# Nanobody design against a Streptobacillus PRD domain-containing protein

The target is a PRD domain-containing protein from Streptobacillus, and the sequence used may be a single domain of it. The site is mostly helical, with a few loop residues, and mixes hydrophobic side chains with histidines and charged groups.

Target sequence: MENLKMRVDILKQAGVIDENISSNVLKVIDMFKDKYNISLNEENGSMLVTHLTMMLKRMRDGESINPLESEELEELKTFTVYENAKDIYSKIEESINQKIDENEHGFMMTHLVTLLGGN

Starting binder, a 122-residue nanobody (VHH): QVQLQESGGGSVQPGGSLTLSCAASGYTDDIFLMGWFRQAPGKENEGVAAIVFDDGRRTYADSVKGRFTISRDNAKDTVYLRMNSLKPEDTAIYYCASLLENKRSGDLSLYWGQGTQVTVSS

Numbering is sequential along each chain and follows no antibody scheme. All structures and binding outcomes here are computed, not measured.

## 1. Arg57Asn

In the starting design, which is the first lead, CDR2 residue Arg57 hydrogen-bonds to the backbone of target Gly15. Against this lead, Arg57Asn likely ties on predicted binding and is not kept. Asn57 only grazes target Ala14, which suggests that the lost hydrogen bond contributes little.

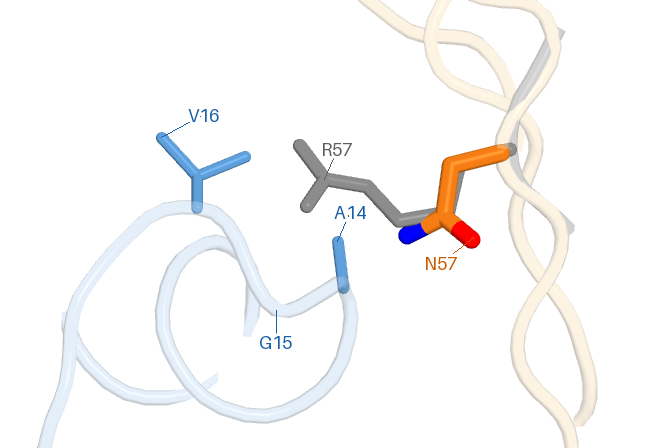
Arg57Asn, with the old side chain in gray, the new one in orange, and target Ala14, Gly15 and Val16 in blue. These views use one predicted model apiece and draw its polar contacts as dashes; some don't hold up in repeat predictions, and the text doesn't count them.

## 2. Asp107Ser

Asp107 in CDR3 rests against target Met47 and hydrogen-bonds to target His51 and His111. Per the model, Asp107Ser probably lowers affinity sharply. The candidate cannot be placed reliably on the target. A plausible reason is that a carboxylate can bridge two histidines, whereas a short, neutral serine cannot.

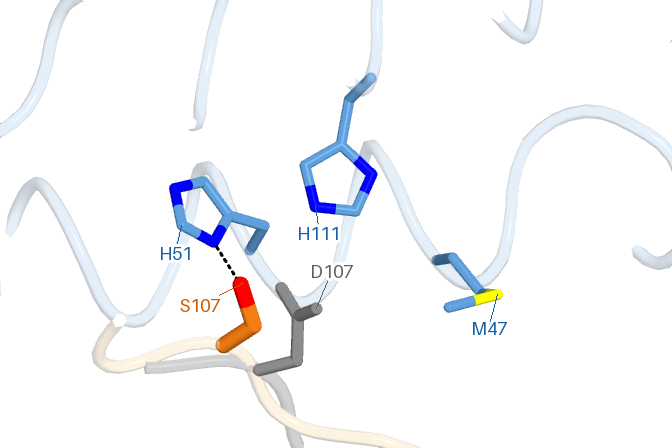
Asp107Ser with target Met47, His51 and His111.

## 3. Arg57Tyr + Leu108Tyr

This candidate replaces Arg57, the partner of target Gly15, and CDR3 residue Leu108, which sits among target Leu11, Thr50 and Met54. Predicted binding is on par with the current lead, which stays.

Tyr57 makes no stable contact, and Tyr108 keeps only Met54. Elsewhere, hydrogen bonds appear to target Ala14, His51 and Arg7, while binder Thr59 loses target Gln13 and binder Phe32 loses Met54. The gains and losses may roughly cancel.

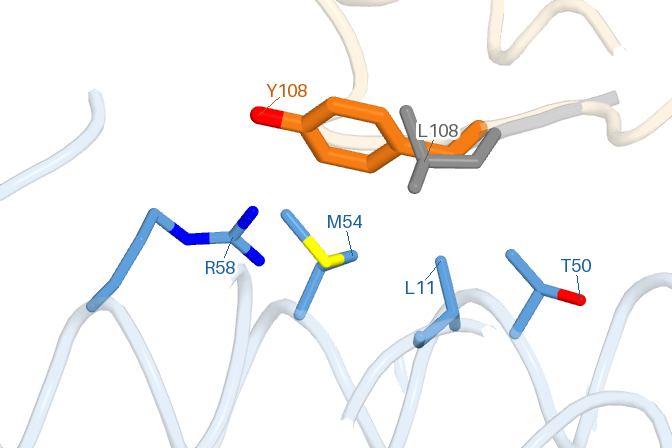
Leu108Tyr with target Leu11, Thr50, Met54 and Arg58.

## 4. Phe32Trp

Phe32 in CDR1 lies against target Val16 and Met54. For the Phe32Trp candidate, computed affinity falls relative to the current lead. Trp32 keeps both partners and adds target Leu11, so the contacts do not explain the loss. The larger ring may simply fit less comfortably.

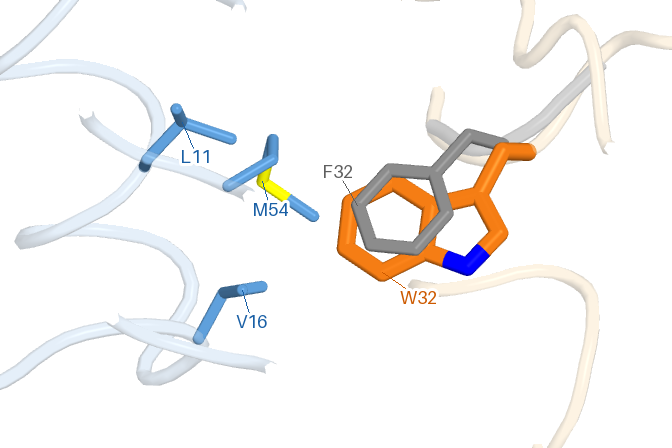
Phe32Trp with target Leu11, Val16 and Met54.

## 5. Arg104Thr + Ser105Phe

Two CDR3 neighbours change: Arg104, which forms a salt bridge with target Glu72, and Ser105, which touches target Phe107. The predicted outcome is a large decline in binding, and no dependable bound arrangement emerges. Losing the charge pair or crowding in a bulky ring could each be responsible, and this candidate cannot separate them.

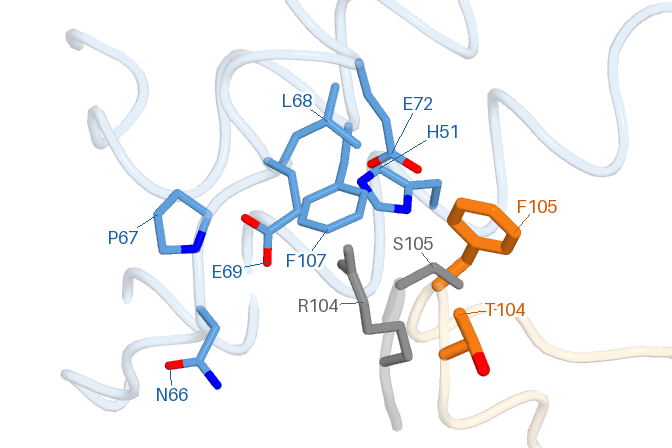
Arg104Thr + Ser105Phe with target residues including His51, Asn66, Glu72 and Phe107.

## 6. Ser105Leu + Asp107Met

Binder Ser105 meets target Phe107, while binder Asp107 links target His51 and His111. Against the current lead, this pair of substitutions likely loses heavily on modelled binding. The complex is too uncertain to assign contacts. Methionine cannot reproduce the carboxylate's hydrogen bonds, which fits the Asp107Ser result, though Leu105 may also contribute.

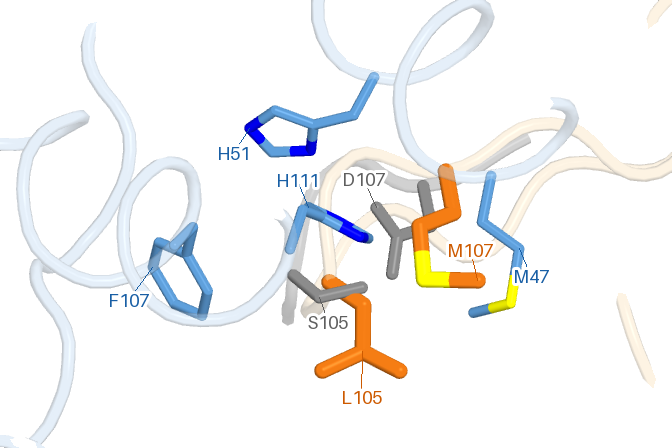
Ser105Leu + Asp107Met with target Met47, His51, Phe107 and His111.

## 7. Asp107Glu + Leu110Ala

Here the histidine-bridging Asp107 grows by one methylene, and CDR3 residue Leu110, which covers target Arg7 and Ile10, shrinks to alanine. Per the model, affinity probably drops steeply. Again the binder has no reliable placement. Keeping the negative charge is not enough in this combination: glutamate may have the wrong reach, the leucine's packing may be missed, or both.

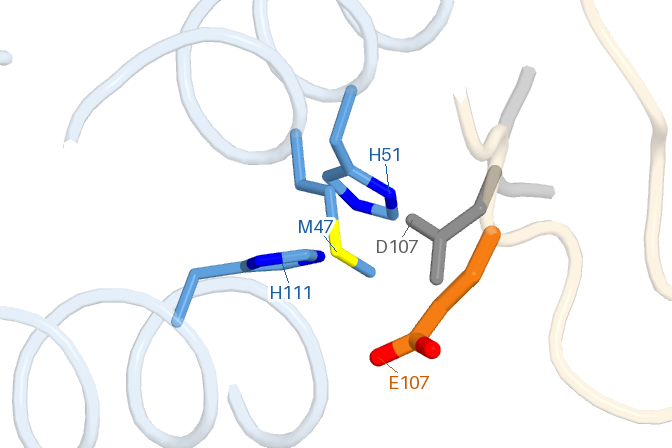
Asp107Glu with target Met47, His51 and His111.

## 8. Ser105Thr + Leu110Phe

Binder Ser105, beside target Phe107, gains a methyl group, and Leu110, over target Arg7 and Ile10, becomes aromatic. The candidate is predicted to bind more tightly and becomes the current lead.

Both positions keep their partners, and Phe110 also reaches target Thr50. The backbone of binder Gly106 gains a hydrogen bond to target His51, and binder Leu108 trades its packing against Thr50 for a backbone hydrogen bond to it. CDR3 may be better seated, though this candidate alone cannot credit either substitution.

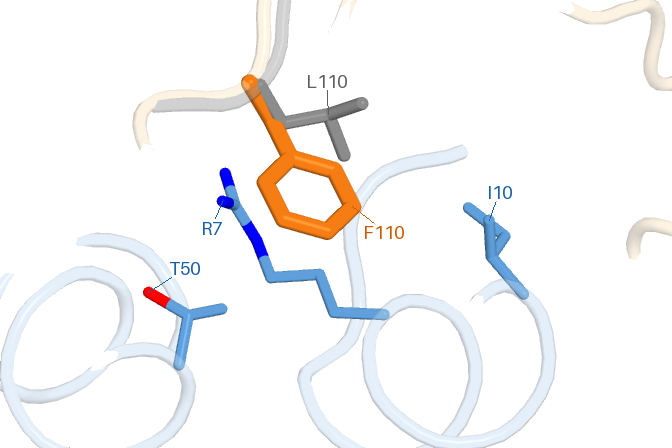
Leu110Phe with target Arg7, Ile10 and Thr50.

## 9. Arg104Val + Phe110Asp

In the new lead, Arg104 only brushes target Asn66, Glu72 and Phe107, while Phe110 lies across target Arg7, Ile10 and Thr50. For this candidate, expected affinity falls.

Val104 makes only faint contacts. Asp110 forms a salt bridge with Arg7 but gives up the ring's packing, and binder Glu101 pairs with target Arg58. The new charge pairs may not repay the lost hydrophobic contact, although Val104 could share the blame.

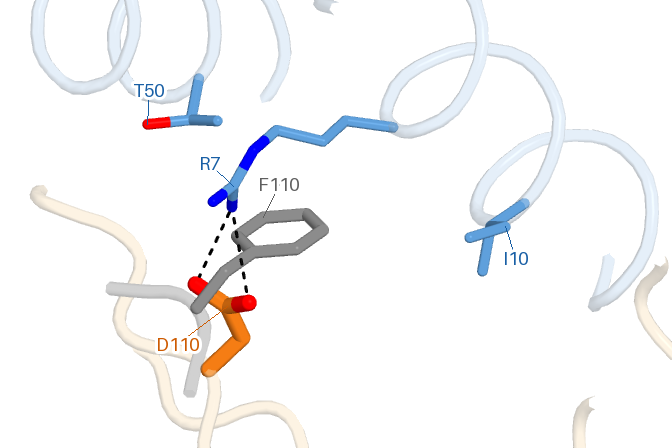
Phe110Asp with target Arg7, Ile10 and Thr50.

## 10. Thr105Ser

Binder Thr105, against target Phe107, returns to serine. The predicted outcome is essentially no change in binding, so the lead keeps Thr105. Serine makes the same contact. The methyl group therefore seems unimportant, which points to Phe110 as the main source of the gain in candidate 8.

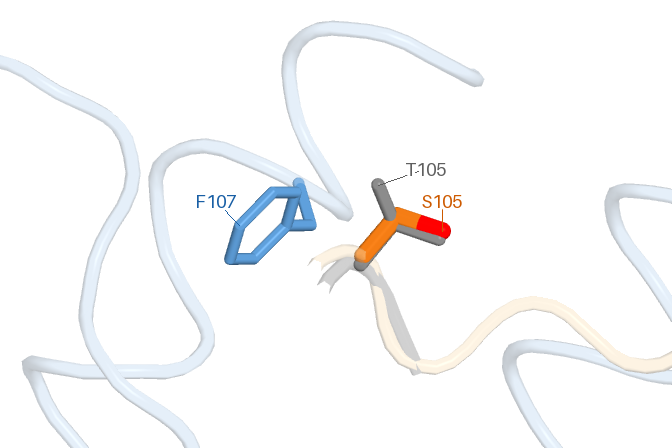
Thr105Ser with target Phe107.

## 11. Leu33Tyr + Phe110Leu

Leu33 in CDR1 scarcely reaches target Ala14, and Phe110, which reverts here to leucine, contacts target Arg7, Ile10 and Thr50. Against the current lead, the pair likely wins on predicted binding, and both substitutions are carried forward.

Tyr33 settles against target Ile10 and Ala14, and binder Val52 now meets target Val16. Leu110 loses Thr50, and binder Gly106 loses its backbone hydrogen bonds to target His51 and Arg58. Better coverage of the hydrophobic patch by tyrosine is a plausible explanation, but neither substitution is tested alone.

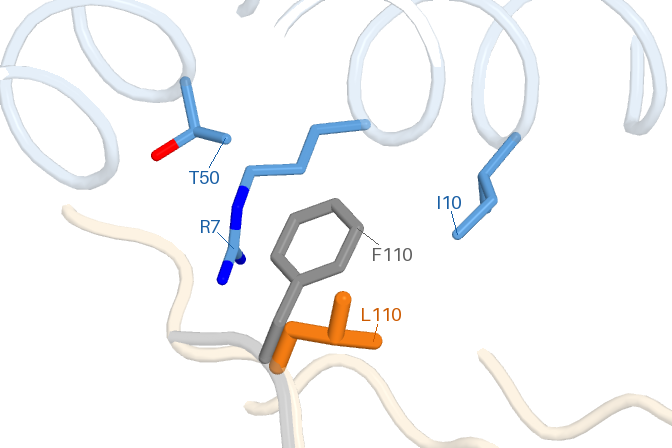
Phe110Leu with target Arg7, Ile10 and Thr50.

## 12. Leu108Met

Binder Leu108 nestles against target Leu11 and Met54, with its backbone hydrogen-bonded to target Thr50. Per the model, Leu108Met probably lowers affinity. Met108 touches Thr50 and Met54 but loses Leu11 and the backbone bond, although Gly106 regains its bond to target His51. Branched leucine may fill this spot better than flexible methionine.

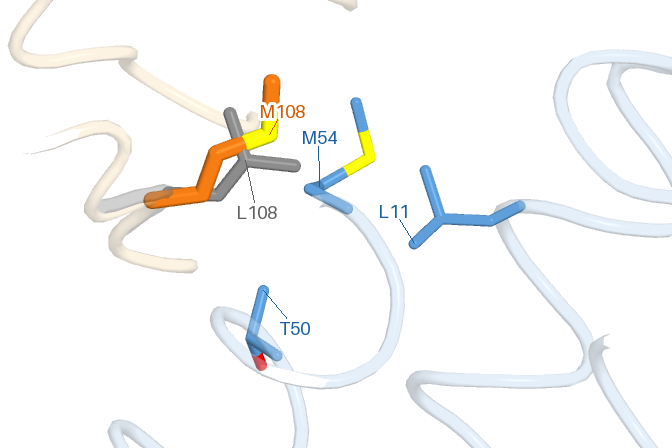
Leu108Met with target Leu11, Thr50 and Met54.

## 13. Gly106Leu

Gly106 in CDR3 makes only light contact with target His51, Met54 and Arg58. With leucine here, the binder is predicted to be looser than the current lead. Leu106 leans on target Arg58 and Ile65, and binder Trp112 picks up target Glu2, but Thr105 loses target Phe107. Adding a side chain may shift a loop that depends on glycine's small size or backbone freedom.

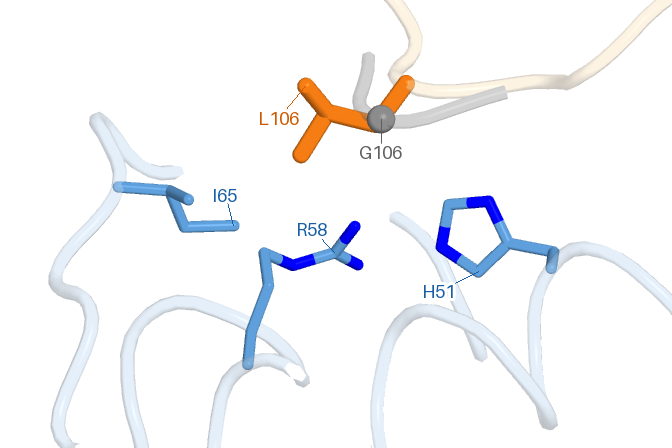
Gly106Leu with target His51, Arg58 and Ile65.

## 14. Lys103His

Lys103 in CDR3 just skims target Ile65. For Lys103His, computed affinity stays about level, and the lead is unchanged. His103 has no persistent contact, while binder Leu108 adds packing against target Thr50. Position 103 appears peripheral to the interface.

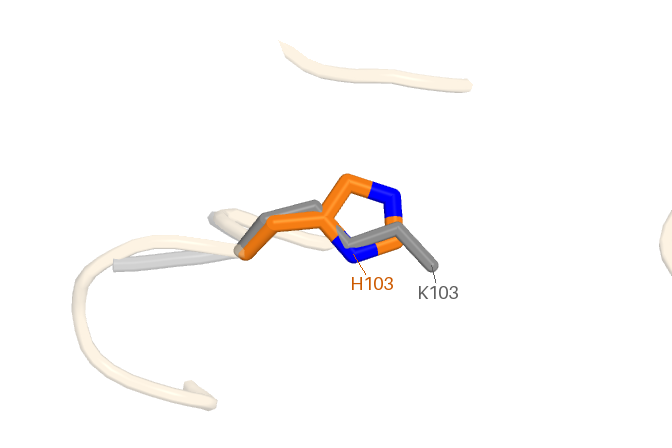
Lys103His, with no target residue near enough to be drawn.

## 15. Leu99Tyr

Leu99 in CDR3, whose only partner is target Leu11, becomes tyrosine. The predicted outcome is an improvement in binding, making this the current lead.

Tyr99 contacts target Ile10, Leu11 and Thr50 and hydrogen-bonds to the backbone of target Arg7. Binder Gly106 also recovers its backbone bond to target His51. The ring probably fills space that leucine leaves open, while the hydroxyl anchors it to the helix.

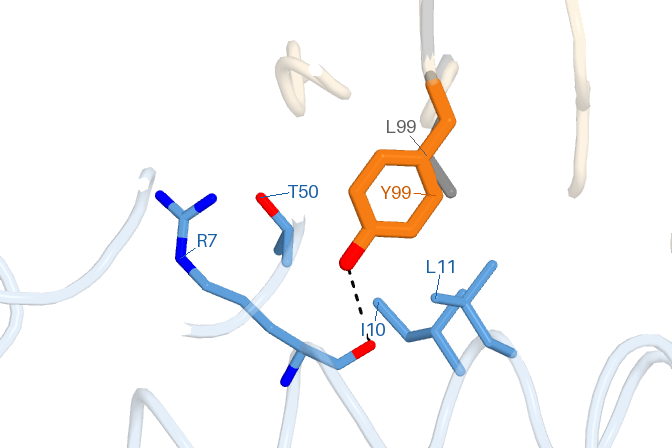
Leu99Tyr with target Arg7, Ile10, Leu11 and Thr50.

## 16. Tyr99Lys

Lysine replaces Tyr99, which bonds to the target's Arg7 backbone and sits among Ile10, Leu11 and Thr50. Against the current lead, it likely loses by a wide margin on predicted binding and is dropped. No trustworthy complex results. Lysine presumably removes the ring's packing and puts a charge in largely nonpolar surroundings.

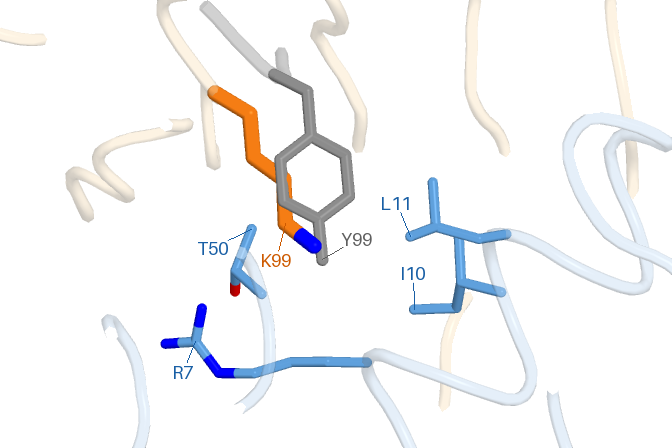
Tyr99Lys with target Arg7, Ile10, Leu11 and Thr50.

## The final design

The best design is candidate 15, which differs from the start by Leu33Tyr + Leu99Tyr + Ser105Thr. It is predicted to bind far better than the starting nanobody, and its interface is modelled with confidence.

Final sequence: QVQLQESGGGSVQPGGSLTLSCAASGYTDDIFYMGWFRQAPGKENEGVAAIVFDDGRRTYADSVKGRFTISRDNAKDTVYLRMNSLKPEDTAIYYCASYLENKRTGDLSLYWGQGTQVTVSS

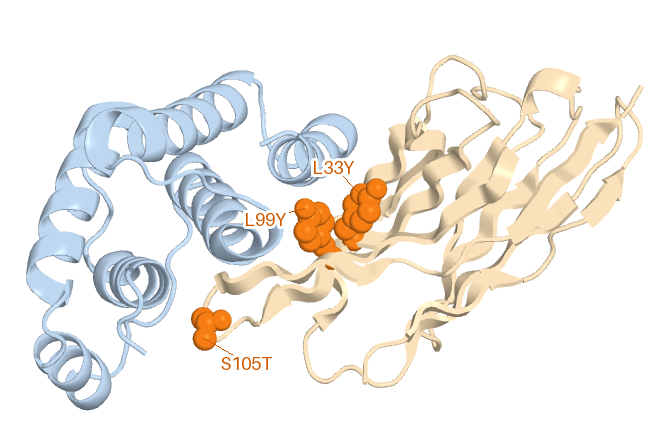
The final complex, with the target in pale blue, the binder in pale orange and the side chains that differ from the start as orange spheres.

## What this target wants from a binder

The predictions favor a polar anchor beside a well-covered hydrophobic patch. The anchor is binder Asp107, bridging target His51 and His111. The patch, formed by target Ile10, Leu11, Ala14, Val16 and Met54, is best served by binder Tyr99, Phe32 and Leu108, probably helped by Tyr33. Binder position 110 appears to suit a sizeable hydrophobic residue, either leucine or phenylalanine. The loop is favored with glycine at 106 and serine or threonine at 105, while positions 57 and 103 tolerate the substitutions tried.

The predictions argue most strongly against replacing Asp107 or placing lysine at 99, and also disfavor Trp32, Leu106 and Met108. Bulky residues at 105, replacements for Arg104, and alanine or aspartate at 110 are suspect, though they appear only in paired substitutions.